Mutating a minibinder against a bacterial 8-oxo-dGTP diphosphatase

The binder covers a mostly helical surface near the C-terminus of a bacterial 8-oxo-dGTP diphosphatase, where nonpolar side chains lie alongside a few polar and charged ones. All structures and binding outcomes here are computed predictions, not assay measurements.

Target sequence: MLQVTCAIIEHDEKILICQRSAAMKLPLKWEFPGGKIETGESKEDCLRREIKEELNIDIVIERALTVVEHHYPGFSLRLYPFVCRLTAGELKVTEHVQAKWVEIPQLPEYDWAEADLPIVQEYCLHRLFR

Starting binder, 69 residues: QESFWLRLAKSMLKEESHSSVLWFLIVAYERLKAKYRKAGDFEMLRKVTSEIREGARYVLEQRAKAAAQ

Predicted structure:
Amino acid sequence: MLQVTCAIIEHDEKILICQRSAAMKLPLKWEFPGGKIETGESKEDCLRREIKEELNIDIVIERALTVVEHHYPGFSLRLYPFVCRLTAGELKVTEHVQAKWVEIPQLPEYDWAEADLPIVQEYCLHRLFR
Amino acid sequence: QESFWLRLAKSMLKEESHSSVLWFLIVAYERLKAKYRKAGDFEMLRKVTSEIREGARYVLEQRAKAAAQ
Repeated sequence: MLQVTCAIIEHDEKILICQRSAAMKLPLKWEFPGGKIETGESKEDCLRREIKEELNIDIVIERALTVVEHHYPGFSLRLYPFVCRLTAGELKVTEHVQAKWVEIPQLPEYDWAEADLPIVQEYCLHRLFR
Repeated sequence: QESFWLRLAKSMLKEESHSSVLWFLIVAYERLKAKYRKAGDFEMLRKVTSEIREGARYVLEQRAKAAAQ
């Protein structure tokens, strides 16, 4: 089972979403950016490292959301989501096809990876009750 | 007398999933928030926020009851 972090990165009430490349598993699906936790690495260190590598931005981690376990054909993952805030850097996409700052009503327009769907809804409920 | 948004949530739940109704309420809230902030109508913003939260709480409670069965 893969151990993966992801970041719901907030800036000006928008959130950052990313499209997976055609060469990745789950090609062209939309997701929250992040990556695999490496040996000896905390979830938070993993998340900051992956976001800097993939997007060239710095983030502050505000809180964790509910962990998602998902079983795809051929592999399973445990996804650790964190609500984050953009603090610095200029967005530069290095691994994804594209990244977009979106408002919550736009989210249904995207073809989400299935593991991310419960996270999208939990985040939006967090925003409603904040 | 129940608020409009609570009545709407209950009505939708008769034919829609919990998830679909929650998503509808989320989108409605975000759009109405933007509208009333732009207009400076903070009284309506407070009212709509309270009512949509009430509707969402109802749906979440119904989902929890269904999961317990």

The binder's second helix lies across target residues I104, P105, P108, Q121, C124, L125 and L128, and forms salt bridges with E13 and R127. Its third helix meets L128, F129 and R130. Throughout, E13 and all residues numbered above 100 belong to the target, and the others to the binder. Each mutant is made from, and compared with, the baseline: the best design so far.

1. The binder bearing S19→T + G55→A is predicted to stick to the target about as well as the baseline, which stays unchanged. Threonine keeps the backbone hydrogen bond to Q121 but loses serine's second bond, while binder R63 gains one to Q121, perhaps compensating. Position 55 makes no steady contact either way.

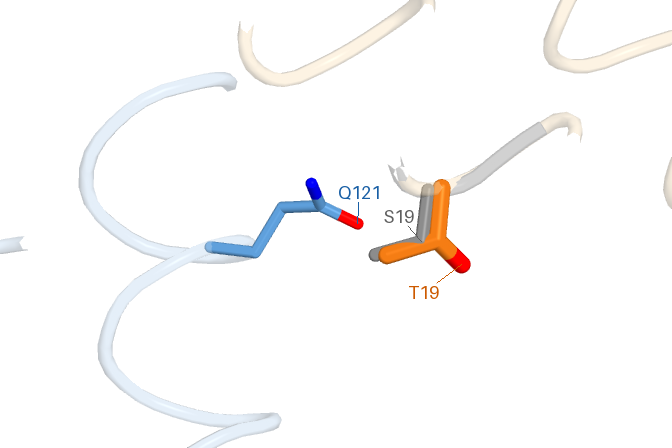
S19→T beside target Q121, with the old side chain gray, the new one orange and the target blue. In every panel, a dashed line is a polar contact in that particular model; the text counts only contacts that most of the models share.

2. The mutant carrying I26→Y + I52→M greatly underperforms the baseline in modelled binding. The isoleucines sit against C124 and L125 (I26) and L128 (I52). The mutant cannot be placed reliably on the target, so crowding by the bulky tyrosine is only a possibility.

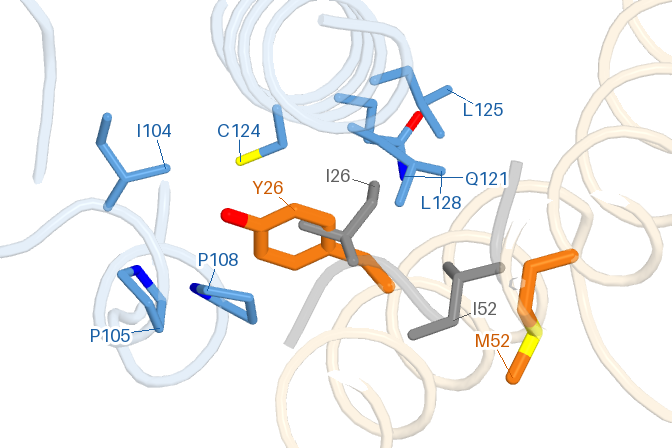
I26→Y + I52→M near target C124, L125 and L128.

3. The W23→M + I26→V variant is expected to bind more strongly than the baseline, and replaces it. On the second helix, methionine keeps tryptophan's contacts with P108 and C124 but gives up L107 and V120. Valine keeps C124 and trades L125 for L128, while binder L22 leaves Q121. Smaller nonpolar side chains may let the helix settle more comfortably, though neither mutation is tested alone.

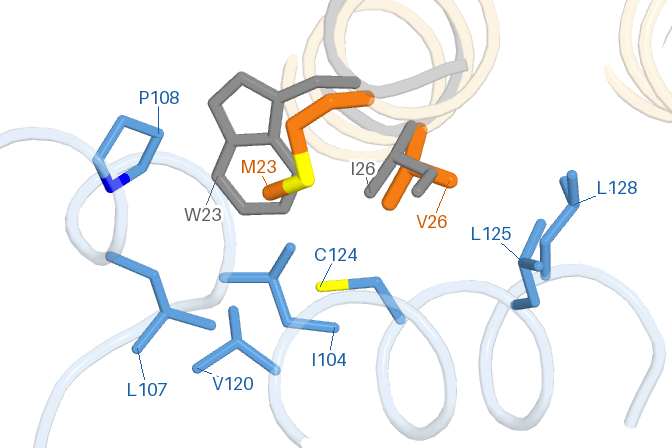
W23→M + I26→V among target L107, P108, V120, C124, L125 and L128.

4. With R31→I + K33→D, the binder is predicted to stick far worse than the baseline. In the baseline, R31 rests on P105, and K33 forms a salt bridge with E13 despite lying near the positive R127. Aspartate could repel E13, but no dependable bound structure emerges to show it.

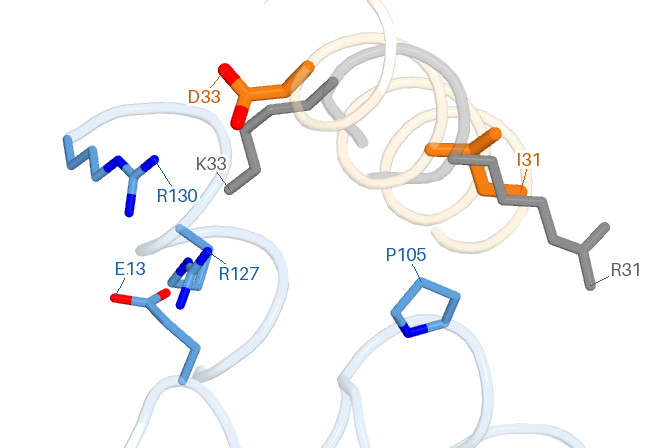
R31→I + K33→D near target E13, P105 and R127.

5. Carrying K33→N + I52→W, the binder falls far short of the baseline in computed binding. Its placement is uncertain. Neutral asparagine cannot keep the salt bridge to E13, and tryptophan may be too large for isoleucine's place against L128.

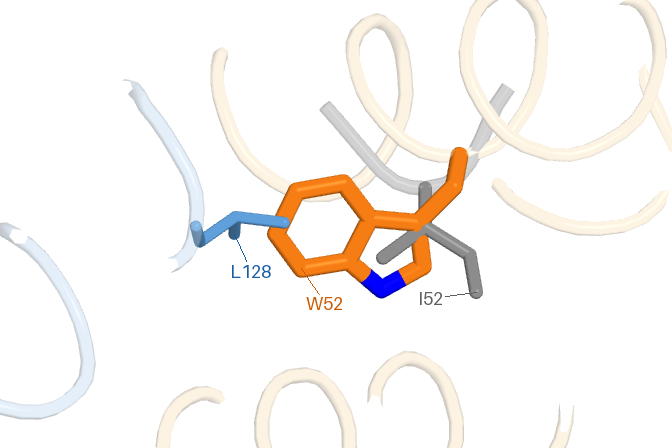
I52→W beside target L128, with the mutant laid onto the earlier design's pose.

6. The V26→I + R37→N variant is expected to show weaker binding than the baseline. Restoring isoleucine moves a contact from L128 back to L125, and the short, neutral asparagine loses arginine's salt bridge to E13. Either change could be responsible.

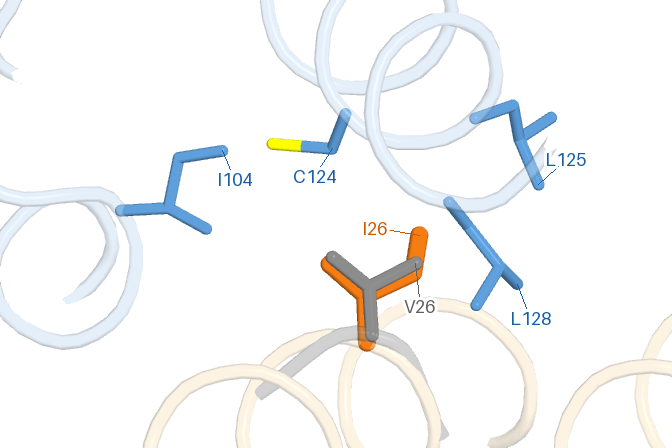
V26→I near target C124, L125 and L128.

7. The binder bearing R31→Y + I52→V is predicted to hold the target less well than the baseline. Tyrosine still touches P105 and valine still touches L128, but binder K33 loses its salt bridge to E13. That loss, or the shorter valine's reduced reach, may matter; the contacts do not settle it.

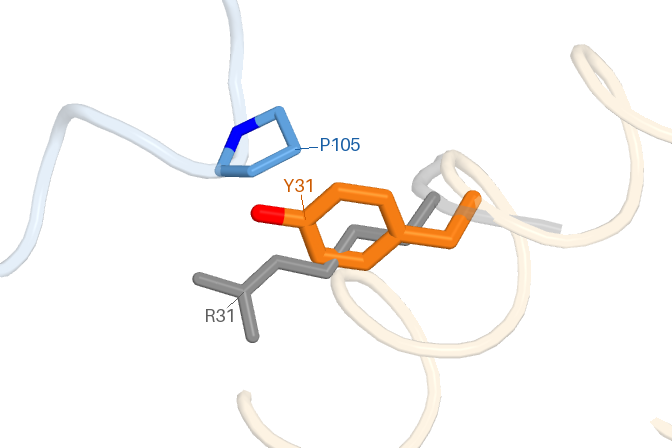
R31→Y beside target P105.

8. The mutant carrying E2→D + R53→K underperforms the baseline in modelled binding. Position 2, in a loop, has no lasting contact before or after. On the third helix, lysine still lies against L128 and F129 but loses arginine's hydrogen bonds to the backbone of L128 and R130. Its single amine probably cannot span those acceptors as arginine's broad guanidinium group does.

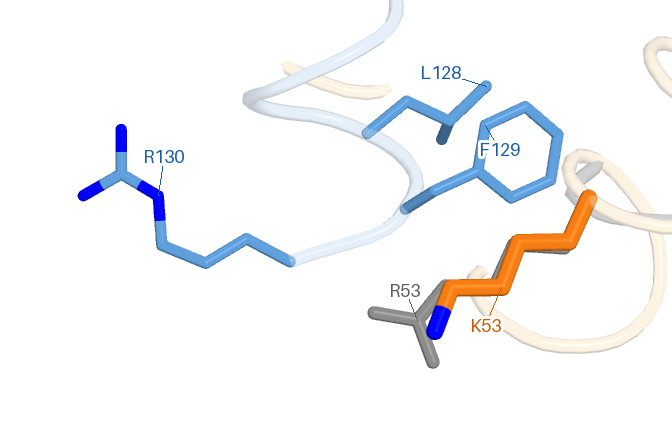
R53→K beside target L128, F129 and R130.

9. For S19→Q + V27→M, the expectation is much weaker binding than the baseline. Glutamine touches and hydrogen-bonds to Q121, but the backbone bond is gone. Methionine reaches beyond valine's P105 to I104, P108 and C124, and binder V26 gains L125. Meanwhile, the salt bridges from E30 to R127 and from R37 to E13 disappear, suggesting that the added bulk shifts the helix.

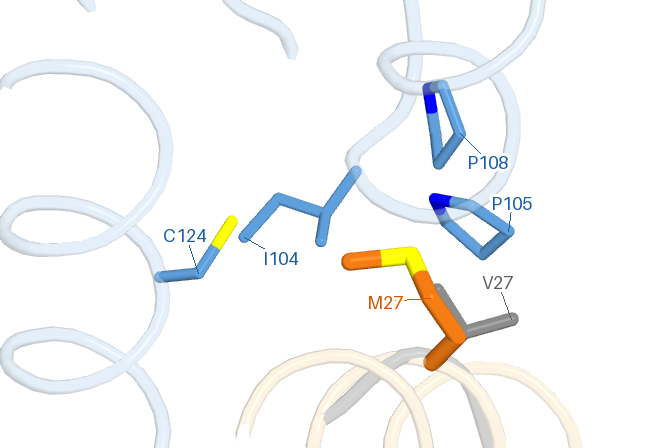
V27→M among target I104, P105, P108 and C124.

10. With S19→N + R53→K, the binder is predicted to stick worse than the baseline. Asparagine rests against Q121 and hydrogen-bonds to it, though without serine's backbone bond. Lysine again loses the bonds to the backbone of L128 and R130, a plausible cause shared with mutant 8.

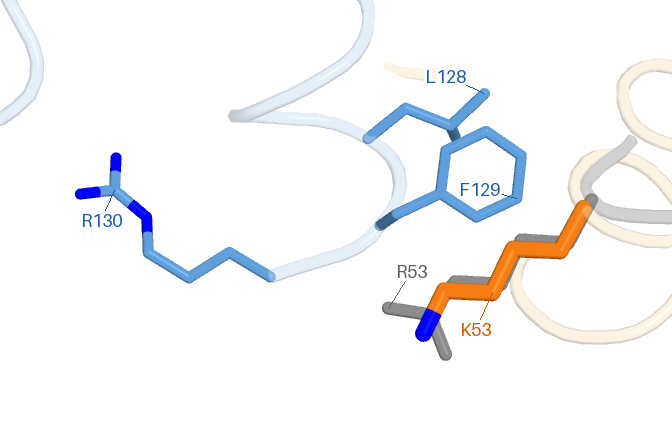
R53→K near target L128, F129 and R130.

11. The mutant carrying E30→M + K33→I trails the baseline by a wide margin in computed binding, and has no reliable bound arrangement. In the baseline, E30 lies on I104 and P105 and pairs with R127, while K33 pairs with E13. Nonpolar replacements can form neither salt bridge, which may explain the drop.

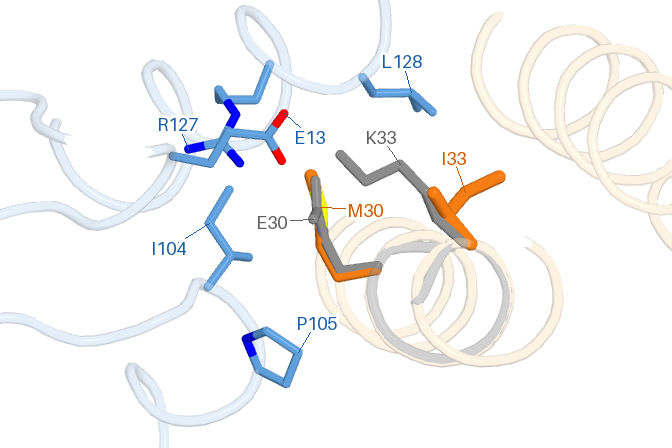
E30→M + K33→I near target E13, I104, P105 and R127, laid onto the earlier design's pose.

12. The L22→T + V26→D variant is expected to bind far more weakly than the baseline. L22 normally covers L125, and V26 covers C124 and L128. The new contacts are uncertain, but burying aspartate's charge against these nonpolar residues is likely costly, and threonine offers less hydrophobic surface than leucine.

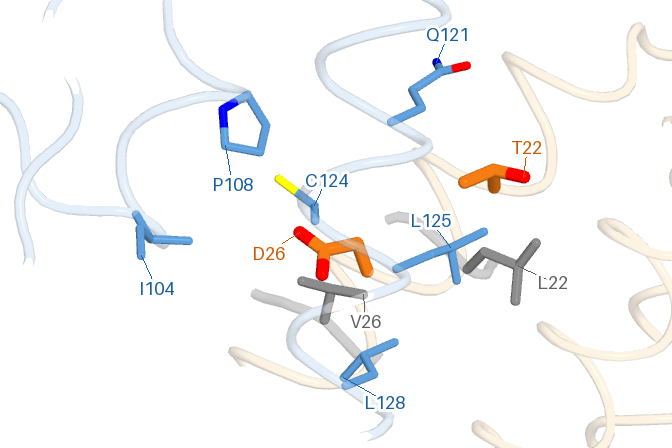
L22→T + V26→D near target C124, L125 and L128.

13. The binder bearing S19→N + L22→M is predicted to stick much worse than the baseline. The original residues meet Q121 and L125, respectively, but the mutant finds no convincing position. Because asparagine still reaches Q121 in mutant 10, suspicion falls on exchanging branched leucine for flexible methionine, though this is unproven.

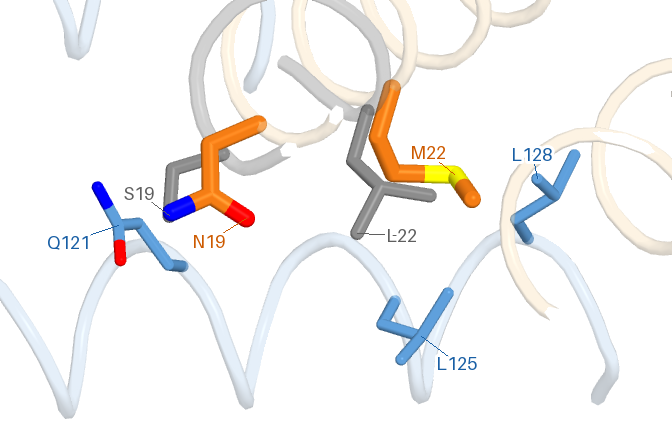
S19→N + L22→M near target Q121, L125 and L128.

14. Carrying M23→R + E30→A, the binder greatly underperforms the baseline in modelled binding. Arginine brings a charge to where methionine meets P108 and C124. Alanine cannot pair with R127 and offers less to I104 and P105. Both could hurt, but there is no trustworthy complex to inspect.

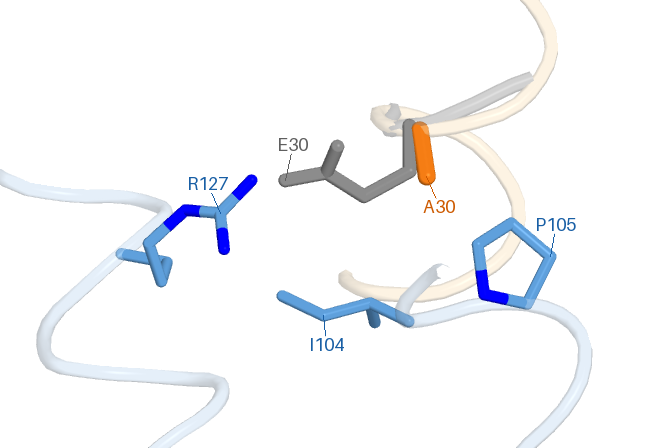
E30→A near target I104, P105 and R127, laid onto the earlier design's pose.

15. The E30→D + I52→F variant is expected to show far weaker binding than the baseline. Aspartate keeps glutamate's charge but has less reach toward I104, P105 and R127, while phenylalanine's ring may crowd L128. With the binder's position unresolved, both explanations are tentative.

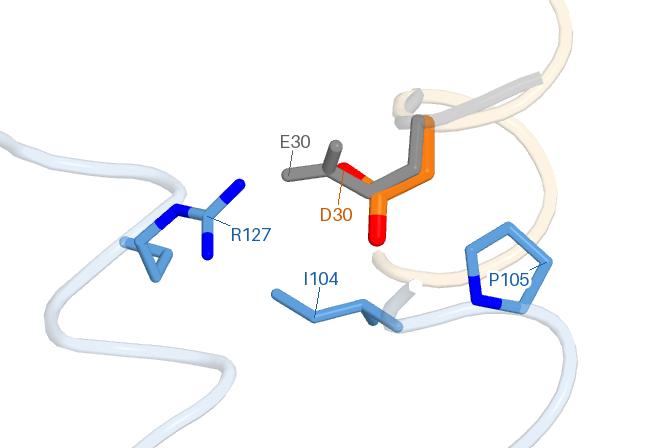
E30→D near target I104, P105 and R127, laid onto the earlier design's pose.

16. The binder bearing S19→N + F24→Y is predicted to stick better than the baseline, and takes its place. Here asparagine keeps both kinds of hydrogen bond to Q121 and also nestles against it, although binder K33 loses its bridge to E13. Position 24 has no steady target contact with either ring. The closer fit at Q121 may help, but S19→N also appears in the poorer mutants 10 and 13, so the gain belongs to the pair.

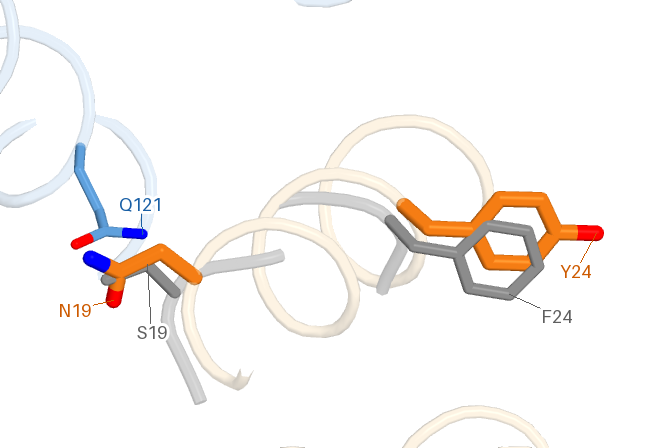
S19→N + F24→Y with target Q121.

17. The mutant carrying V26→I + R53→K falls far below the baseline in computed binding. Isoleucine again exchanges L128 for L125, and lysine again gives up the backbone bonds at L128 and R130. Each mutation accompanies an earlier setback, so their costs may add up.

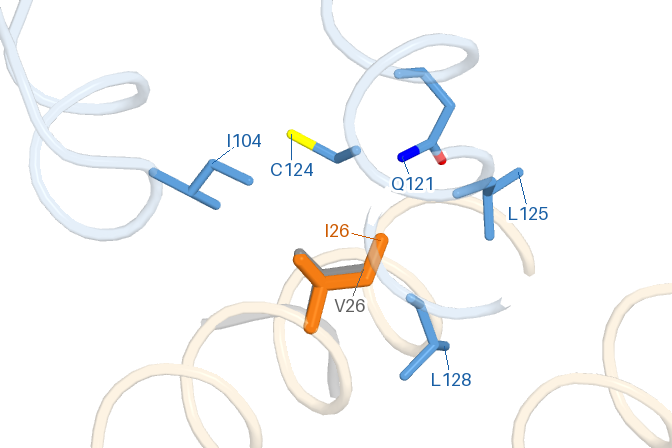
V26→I among target Q121, C124, L125 and L128.

The best design overall is mutant 16, which carries S19→N + W23→M + F24→Y + I26→V. It is predicted to bind far better than the starting binder, with a confidently modelled interface.

Final sequence: QESFWLRLAKSMLKEESHNSVLMYLVVAYERLKAKYRKAGDFEMLRKVTSEIREGARYVLEQRAKAAAQ

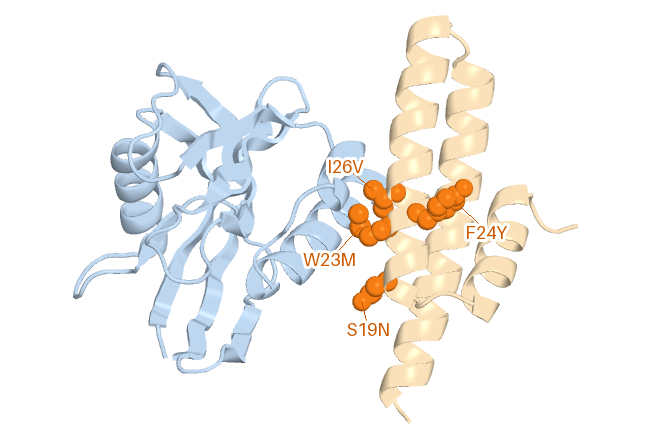
The final complex, with the target pale blue, the binder pale orange and the side chains that differ from the start as orange spheres.

The predictions favor moderately sized nonpolar side chains over the target's hydrophobic patch: L22 on L125, M23 on P108 and C124, V26 on C124 and L128, V27 on P105, and I52 on L128. Around these, they favor arginine at 53 to bond with the target's terminal backbone, and a small polar residue at 19 for Q121, with asparagine doing best in the company of Y24. They also support keeping E30 against I104 and P105, and R37 paired with E13. The salt bridges made earlier by E30 and K33 are absent from the final model, so neither seems essential, although every mutant replacing those residues fares far worse.

Since all mutations come in pairs, individual blame is uncertain. With that caution, the predictions argue against charges at 23 or 26, larger side chains at 26 or 27, aromatic rings at 52 and lysine at 53.